Researcher: The target is a DUF2642 domain-containing protein from Priestia, and the binder is an antibody Fv with a heavy chain (HC) and a light chain (LC).
Target sequence: MFESFLAAELTKHIGTPVEVAMSDGLVEGIITSVTGNLLTILQTVGYGYGTTTTPLTISIPAINFVTFSPVA
Starting antibody, VH then VL: VH: QVQLQQSGAELVKPGASVKLSCTPSGFSLTENYIQWVKQRPEQGLEWIGRIFPYAGNTKYDPKFQGKATITADTSSNTAYLQLSSLTSEDTAVYYCASTPLHYEGNGGMDYWGQGTTVTVSS VL: DIEMTQSPSSLGVSVGEKVTMSCKSSQNLLGNIKSRYYLAWYQQKPGQSPKLLIYWASTRHSGVPDRFTGTGSGTDFTLTISSVKAEDLAVYYCQQSYEFPLTFGAGTKLELK
How does this starting design sit on the target?

Modeller: Residues marked HC or LC belong to the binder; unmarked ones are the target's. Numbering simply runs along each chain as shown. Structures and outcomes here are all computed, not measured, so every binding effect is a prediction, and whether any design really binds is unknown.

In the model, the heavy chain covers most of the site. HC F52 and HC Y54, in CDR-H2, lie over G15, I30, T32 and L42. HC Y33 bonds through its side chain to the backbone of G15 and touches A72. CDR-H3 runs along E28, G29, I30 and the loop at Y47 and G48. The light chain holds the other edge: LC I33 meets E19, T67 and S69, LC N32 bonds to the backbone of F68, and LC Y38, LC Y98 and LC F100 cover P70, V71 and A72.

Researcher: With that as the reference, the first step combines HC G26→W and HC Y33→V, both in CDR-H1, with LC F100→L in CDR-L3. How does it fare?

Modeller: It ranks worse, so the reference stands. HC Y33 loses both its hydrogen bond to G15 and its contact with A72, and valine makes no steady contact instead. HC W26 trades a backbone hydrogen bond to Y49 for side-chain contact with it, while LC L100 keeps V71 but loses A72. Valine has no polar group to replace tyrosine's hydroxyl, which may contribute, but the three replacements can't be separated.

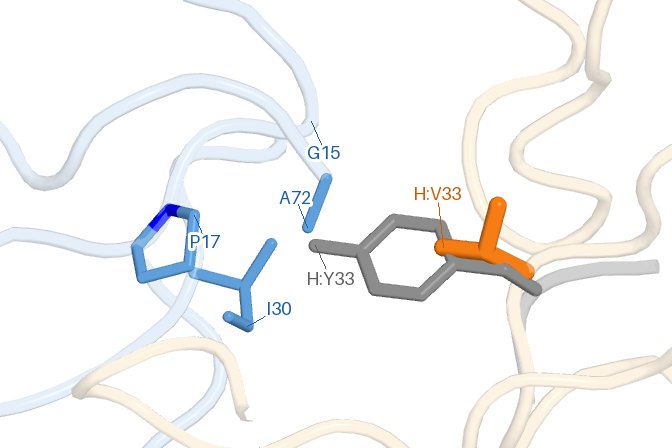
HC Y33→V in close-up, with the old side chain gray, the new one orange, and target residues G15, P17, I30 and A72 blue. Here and below, any dashes link polar atoms that lie close in one sampled model; only those that persist from model to model count as bonds in the text.

Researcher: Next come two neighbours in CDR-H2, HC Y54→K and HC A55→M. What does the model say?

Modeller: This pair is predicted to be strongly deleterious, and the reference stays. HC Y54 rests against T32 and L42, and HC A55 only grazes I14 and T32. With both changed, the model settles on no reliable placement, so new contacts can't be read. A likely factor is a charged lysine replacing an aromatic ring beside leucine, though methionine's larger bulk came with it.

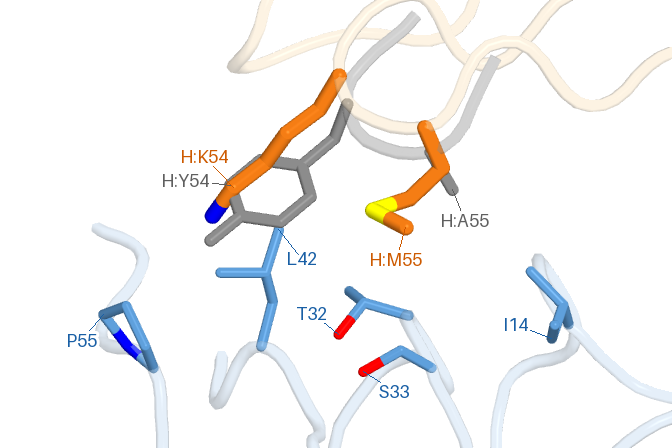
HC Y54→K and HC A55→M laid onto the earlier design's pose, near target residues I14, T32, S33, L42 and P55.

Researcher: Now the light chain: LC N32→L in CDR-L1 and LC Y55→I in the framework. Does computed binding move?

Modeller: Hardly; the step is predicted to be neutral, and the reference is kept. LC N32 gives up its hydrogen bond to the backbone of F68, and leucine finds no steady contact. LC I55 still touches Y47, as the tyrosine did. Perhaps that one polar bond counts for little here, or the second replacement masks its loss.

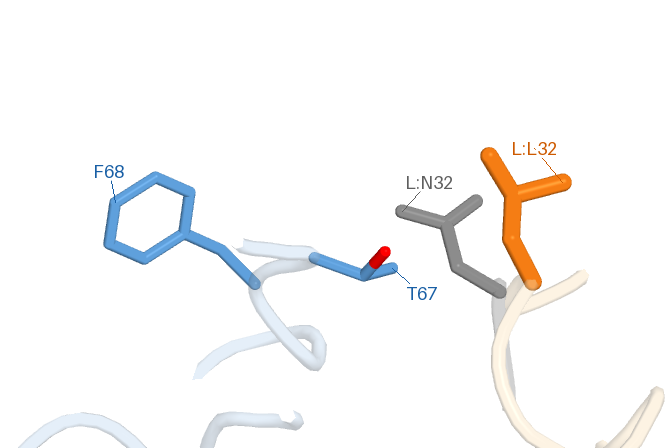
LC N32→L beside target residues T67 and F68.

Researcher: Take HC Y103→S on its own, in CDR-H3. Is a side chain that small any different?

Modeller: Computed binding stays about level, so the reference doesn't change. Serine still reaches E28 and G29, where the tyrosine sat, and gains hydrogen bonds to T44, one of them from its backbone. HC F27 and HC Y111 also come to touch Y49. The new polar bonds may offset the lost ring.

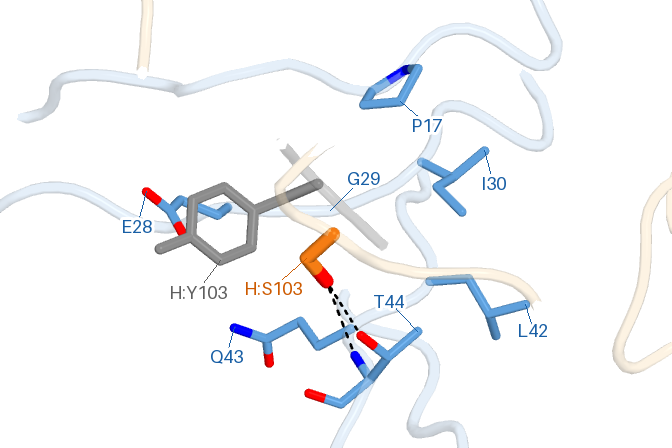
HC Y103→S among target residues P17, E28, G29, I30, L42, Q43 and T44.

Researcher: The next step pairs HC S28→T in CDR-H1 with LC F100→R in CDR-L3. Better, worse or level?

Modeller: Level, by the model, and the reference stays put. HC position 28 has no steady contact before or after. LC F100 covers V71 and A72; arginine keeps A72, adding a hydrogen bond to its backbone, but leaves V71. LC I33 also loses T67. The polar bond may make up for the lost aromatic contact.

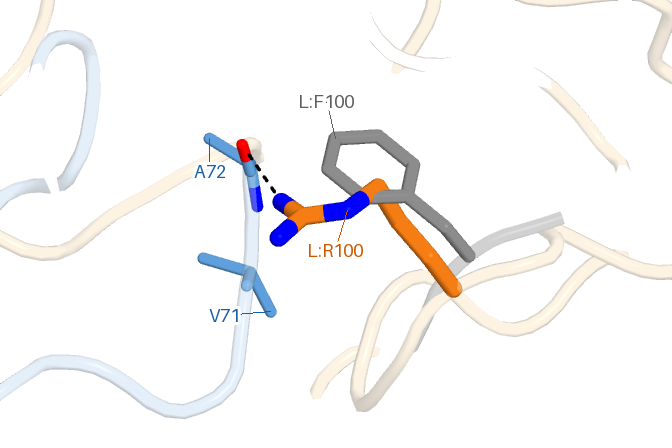
LC F100→R next to target residues V71 and A72.

Researcher: What about isoleucine for two aromatics at once, HC F52→I in CDR-H2 and LC Y98→I in CDR-L3?

Modeller: It ranks far worse, and the reference holds. HC F52 spans G15, I30 and T32, while LC Y98 sits on P70. The model gives no trustworthy pose for the double variant, so its contacts stay unknown. Isoleucine is greasy but smaller and not aromatic, so the lost rings may be the problem; which one matters more is unresolved.

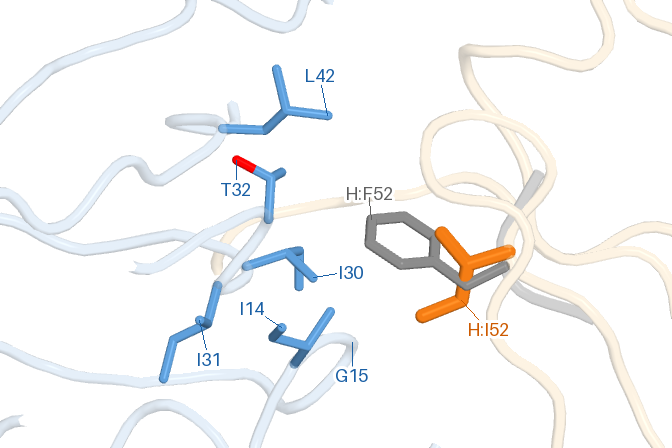
HC F52→I laid onto the earlier design's pose, around target residues I14, G15, I30, I31, T32 and L42.

Researcher: Then HC N57→D in CDR-H2 together with LC Y55→F in the framework. Where does that land?

Modeller: This one ranks better, and both replacements carry forward into a new reference. The contacts don't explain why. HC N57 loses its hydrogen bond to the backbone of I14, though aspartate still touches that residue. LC F55 shifts from Y47 to Y49. The gain belongs to the pair, with no way to divide it.

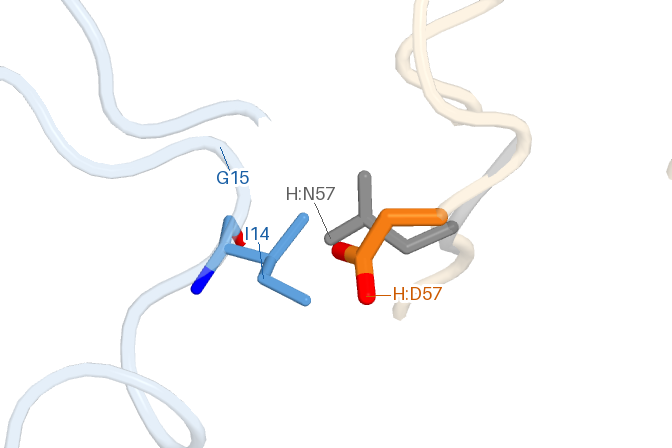
HC N57→D at target residues I14 and G15.

Researcher: On this new reference, try HC A55→G and HC K59→R, again in CDR-H2. What happens?

Modeller: Computed binding goes down, so the reference remains. HC A55 touches T32, and glycine loses that. HC K59 skims I14; arginine skims K12, I14 and T16. Elsewhere HC F52 reaches I14, LC K34 forms a salt bridge with E28, and LC F100 meets A72, yet these gains don't rescue the ranking. Arginine's positive charge near K12 could be unfavourable.

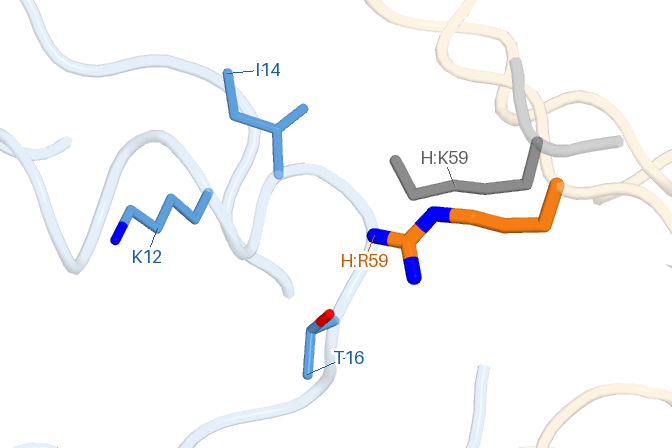
HC K59→R near target residues K12, I14 and T16.

Researcher: Consider HC R50→F, at the start of CDR-H2, with LC G31→P in CDR-L1. Is that tolerated?

Modeller: The model puts it far behind the reference, which is retained. HC R50 lies loosely against I14, G15 and A72; phenylalanine settles on A72 alone. LC P31 drops a faint contact with P70. Further off, HC A55 loses T32, LC N32 loses its bond to F68, and LC I33 loses V18. Phenylalanine can't supply arginine's positive charge, one possible cause among several.

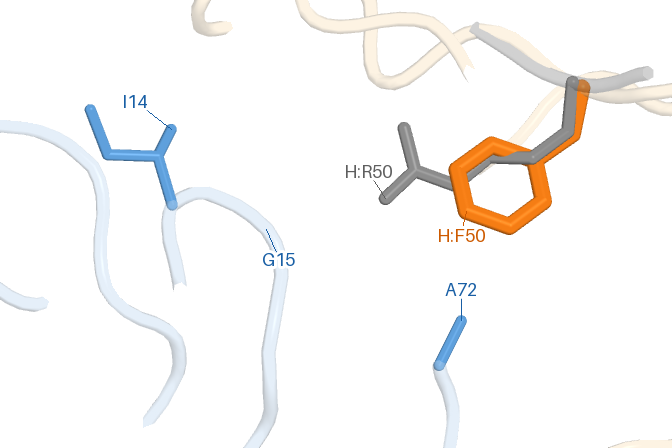
HC R50→F against target residues I14, G15 and A72.

Researcher: A single replacement in CDR-H3 now: HC H102→S. Any effect?

Modeller: None to speak of; it is predicted to be neutral, and histidine stays in the reference. Both side chains touch Y47, and no other contact changes. The ring's extra size seems to buy little here.

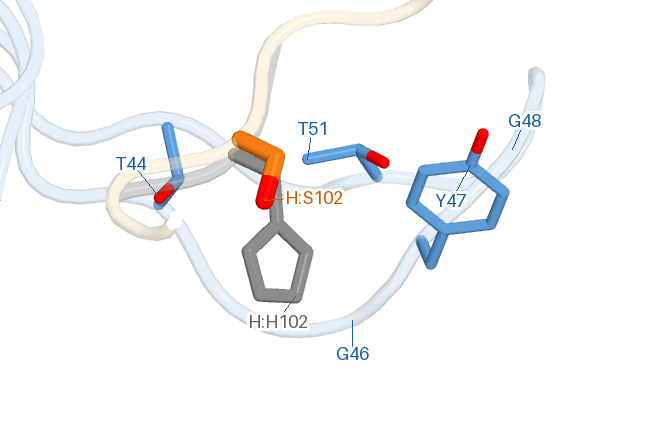
HC H102→S with target residues T44, G46, Y47, G48 and T51.

Researcher: Next, three together: HC N32→G in CDR-H1, with HC T99→I and HC Y103→F in CDR-H3. How do they rank?

Modeller: As a set they rank better, and all three enter the new reference. HC position 32 has no steady contact either way. HC I99 gains a backbone hydrogen bond to Y49, where threonine only brushed A72. HC F103 keeps the tyrosine's contacts with E28 and G29 and its backbone bond to T44, so the hydroxyl looks dispensable. Nearby, HC E31 bonds to the backbone of G50, HC R50 to that of I14, and HC Y33 touches G15. No one replacement can claim the gain.

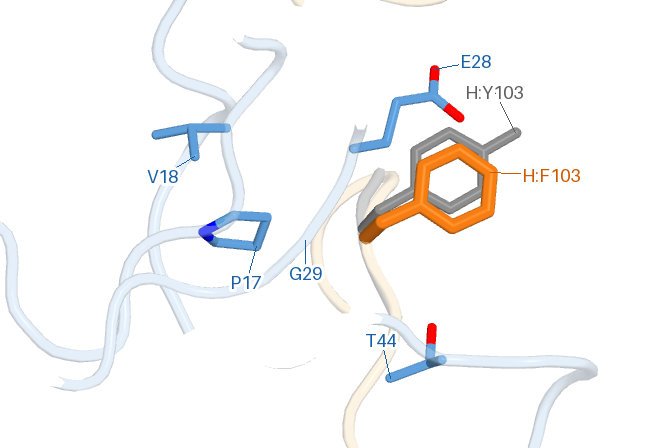
HC Y103→F with target residues P17, V18, E28, G29 and T44.

Researcher: From there, HC F27→I in CDR-H1 and HC R50→E in CDR-H2. What is predicted?

Modeller: A large loss, leaving the reference unchanged. HC F27 lies on Y49, and HC R50 bonds through its side chain to the backbones of I14 and A72. The model can't place the variant with confidence, so what replaces those contacts is unknown. Reversing the charge at HC position 50 is a plausible cause, but the lost ring at HC position 27 may share it.

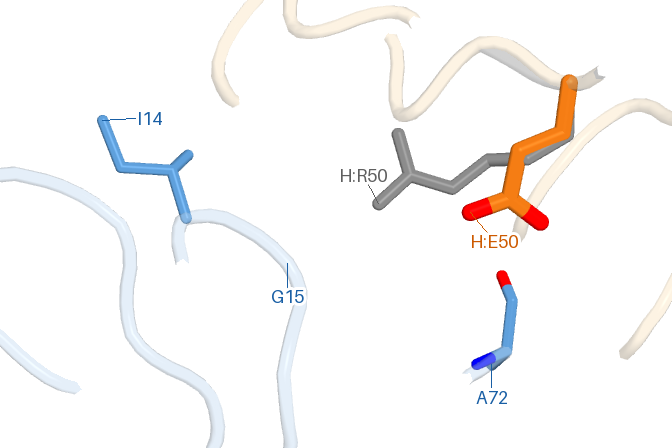
HC R50→E laid onto the earlier design's pose, by target residues I14, G15 and A72.

Researcher: Another triple: HC L101→H and HC G107→S in CDR-H3, plus LC N32→S in CDR-L1. Does the model accept it?

Modeller: It is less likely to bind, by the model, and the reference stays. Histidine still touches I30, as leucine did, and HC position 107 has no steady contact in either form. LC S32 stays near T67 and F68 but loses the asparagine's bond to F68. HC S98 and HC I99 let go of Y49, and HC F103 leaves G29. Histidine is more polar than leucine, perhaps a poorer match for I30, but the cause isn't isolated.

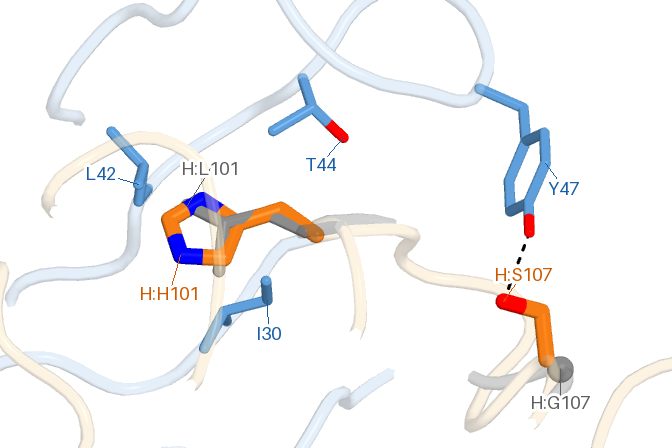
HC L101→H and HC G107→S near target residues I30, L42, T44 and Y47.

Researcher: HC P100→I, alone in CDR-H3?

Modeller: Worse, and here the replacement is isolated; proline stays in the reference. HC P100 touches Y47, G48 and Y49. Isoleucine loses Y47, keeps the other two and adds a backbone hydrogen bond to Y49. Around it, HC S98 and HC I99 lose their contacts with Y49, and HC F103 its bond to T44. Those losses probably outweigh the one new bond.

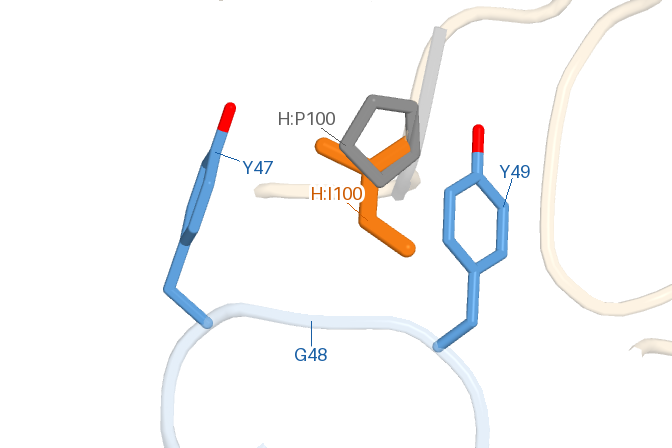
HC P100→I at target residues Y47, G48 and Y49.

Researcher: Back to HC position 103, with HC F103→P in CDR-H3 and LC S97→D in CDR-L3. Which way does it go?

Modeller: Neither; the pair ranks about even with the reference, which is kept. Phenylalanine's contacts with E28 and G29 disappear, as does its backbone bond to T44, and proline merely touches T44. LC D97 stays at the fringe of P70 and V71, like the serine. HC I99 loses its bond to Y49, but HC N106 gains one to the backbone of V71, which may compensate.

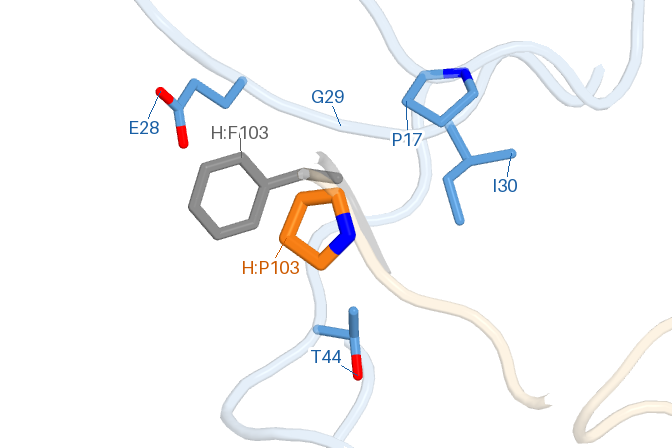
HC F103→P among target residues P17, E28, G29, I30 and T44.

Researcher: And HC E31→Y in CDR-H1, HC F103→Y in CDR-H3 and LC F100→L in CDR-L3, all at once?

Modeller: The combination is predicted to be deleterious, so the reference stands. HC E31 gives up its bond to the backbone of G50, and tyrosine lies on T51 and T53 instead. HC Y103 keeps E28 but not G29 or T44. LC L100 holds V71 without A72, and LC Y98 loses its backbone bond with V71. A new backbone bond from HC S98 to Y49 doesn't offset this. Leucine's smaller, non-aromatic side chain may cover less, but the blame is shared.

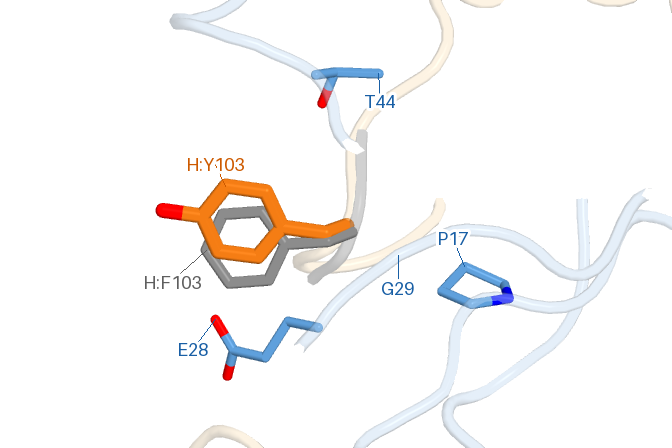
HC F103→Y near target residues P17, E28, G29 and T44.

Researcher: Trim HC I99→A in CDR-H3. Does the smaller side chain matter?

Modeller: Barely, if at all: computed binding is unchanged, and isoleucine stays in the reference. Alanine keeps the backbone hydrogen bond to Y49, and only the contact between HC F103 and G29 is lost. Since that bond comes from the backbone, side-chain size probably matters little.

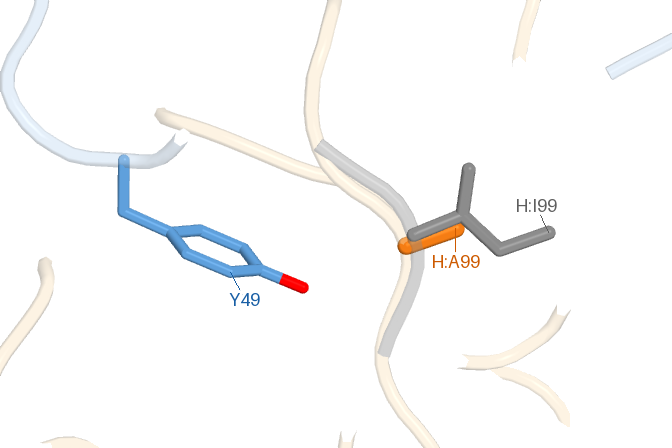
HC I99→A facing target residue Y49.

Researcher: HC H102→S was level on an earlier reference. What does it do on the present one?

Modeller: This time it ranks better and is carried forward. Serine still touches Y47 and now bonds through its side chain to the backbone of G46, a bond absent in the earlier test. HC E31 also touches G50, HC L101 reaches L42 and HC F103 meets P17, while HC I99 loses its bond to Y49 and LC F55 its contact with Y47. The small polar side chain seems to suit this loop, given the right surroundings.

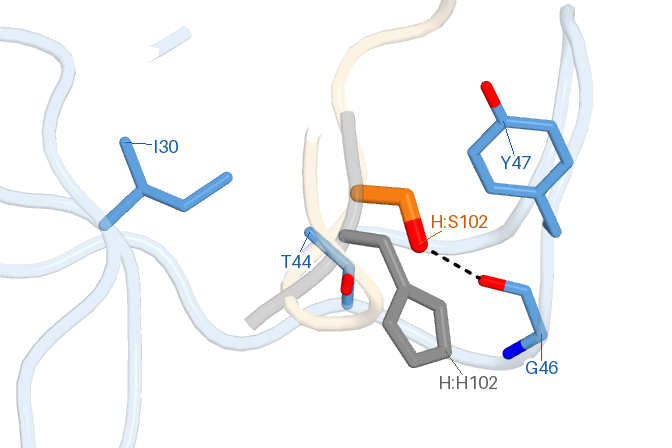
HC H102→S beside target residues I30, T44, G46 and Y47.

Researcher: Which design is the overall best, then, and how does it compare with the start?

Modeller: It is this latest reference, which ranks far better than the starting design. It carries HC N32→G, HC N57→D, HC T99→I, HC H102→S, HC Y103→F and LC Y55→F, and its interface is modelled with confidence.
Final sequence, VH then VL: VH: QVQLQQSGAELVKPGASVKLSCTPSGFSLTEGYIQWVKQRPEQGLEWIGRIFPYAGDTKYDPKFQGKATITADTSSNTAYLQLSSLTSEDTAVYYCASIPLSFEGNGGMDYWGQGTTVTVSS VL: DIEMTQSPSSLGVSVGEKVTMSCKSSQNLLGNIKSRYYLAWYQQKPGQSPKLLIFWASTRHSGVPDRFTGTGSGTDFTLTISSVKAEDLAVYYCQQSYEFPLTFGAGTKLELK

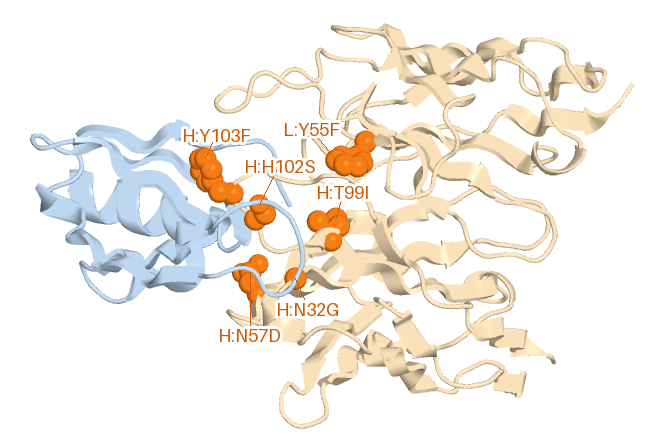
The whole final complex, target pale blue and binder pale orange, with the side chains that differ from the start as orange spheres.

Researcher: What does this target want from a binder?

Modeller: The predictions favor a heavy chain that lays aromatic and greasy side chains over the strands, with polar groups reaching the target's backbone at the edges. In CDR-H2, keep the aromatics at HC positions 52 and 54 over G15, I30, T32 and L42, and the small alanine at HC 55. Keep arginine at HC 50, by I14 and A72: both steps that replace it rank far worse, though each includes another change. HC Y33 suits G15 and A72, with the same caution.

In CDR-H3, proline at HC 100 has the clearest support, since changing it alone ranks worse. Serine at HC 102 helps only in the later setting, where it bonds to G46. HC 103 is forgiving: serine is neutral alone and proline neutral in a pair, while phenylalanine belongs to a winning set. Leucine at HC 101 fits I30 and L42, though histidine was tested only in company.

On the light chain, an aromatic at LC 98 looks sensible over P70. At LC 100, leucine appears only in losing sets, while arginine is neutral in a pair. LC N32 bonds to F68, but losing that bond isn't always costly. LC I33 and LC Y38 make good contacts but were never varied.

Above all, the predictions advise against changing the charge at HC 50, or losing the CDR-H2 aromatics.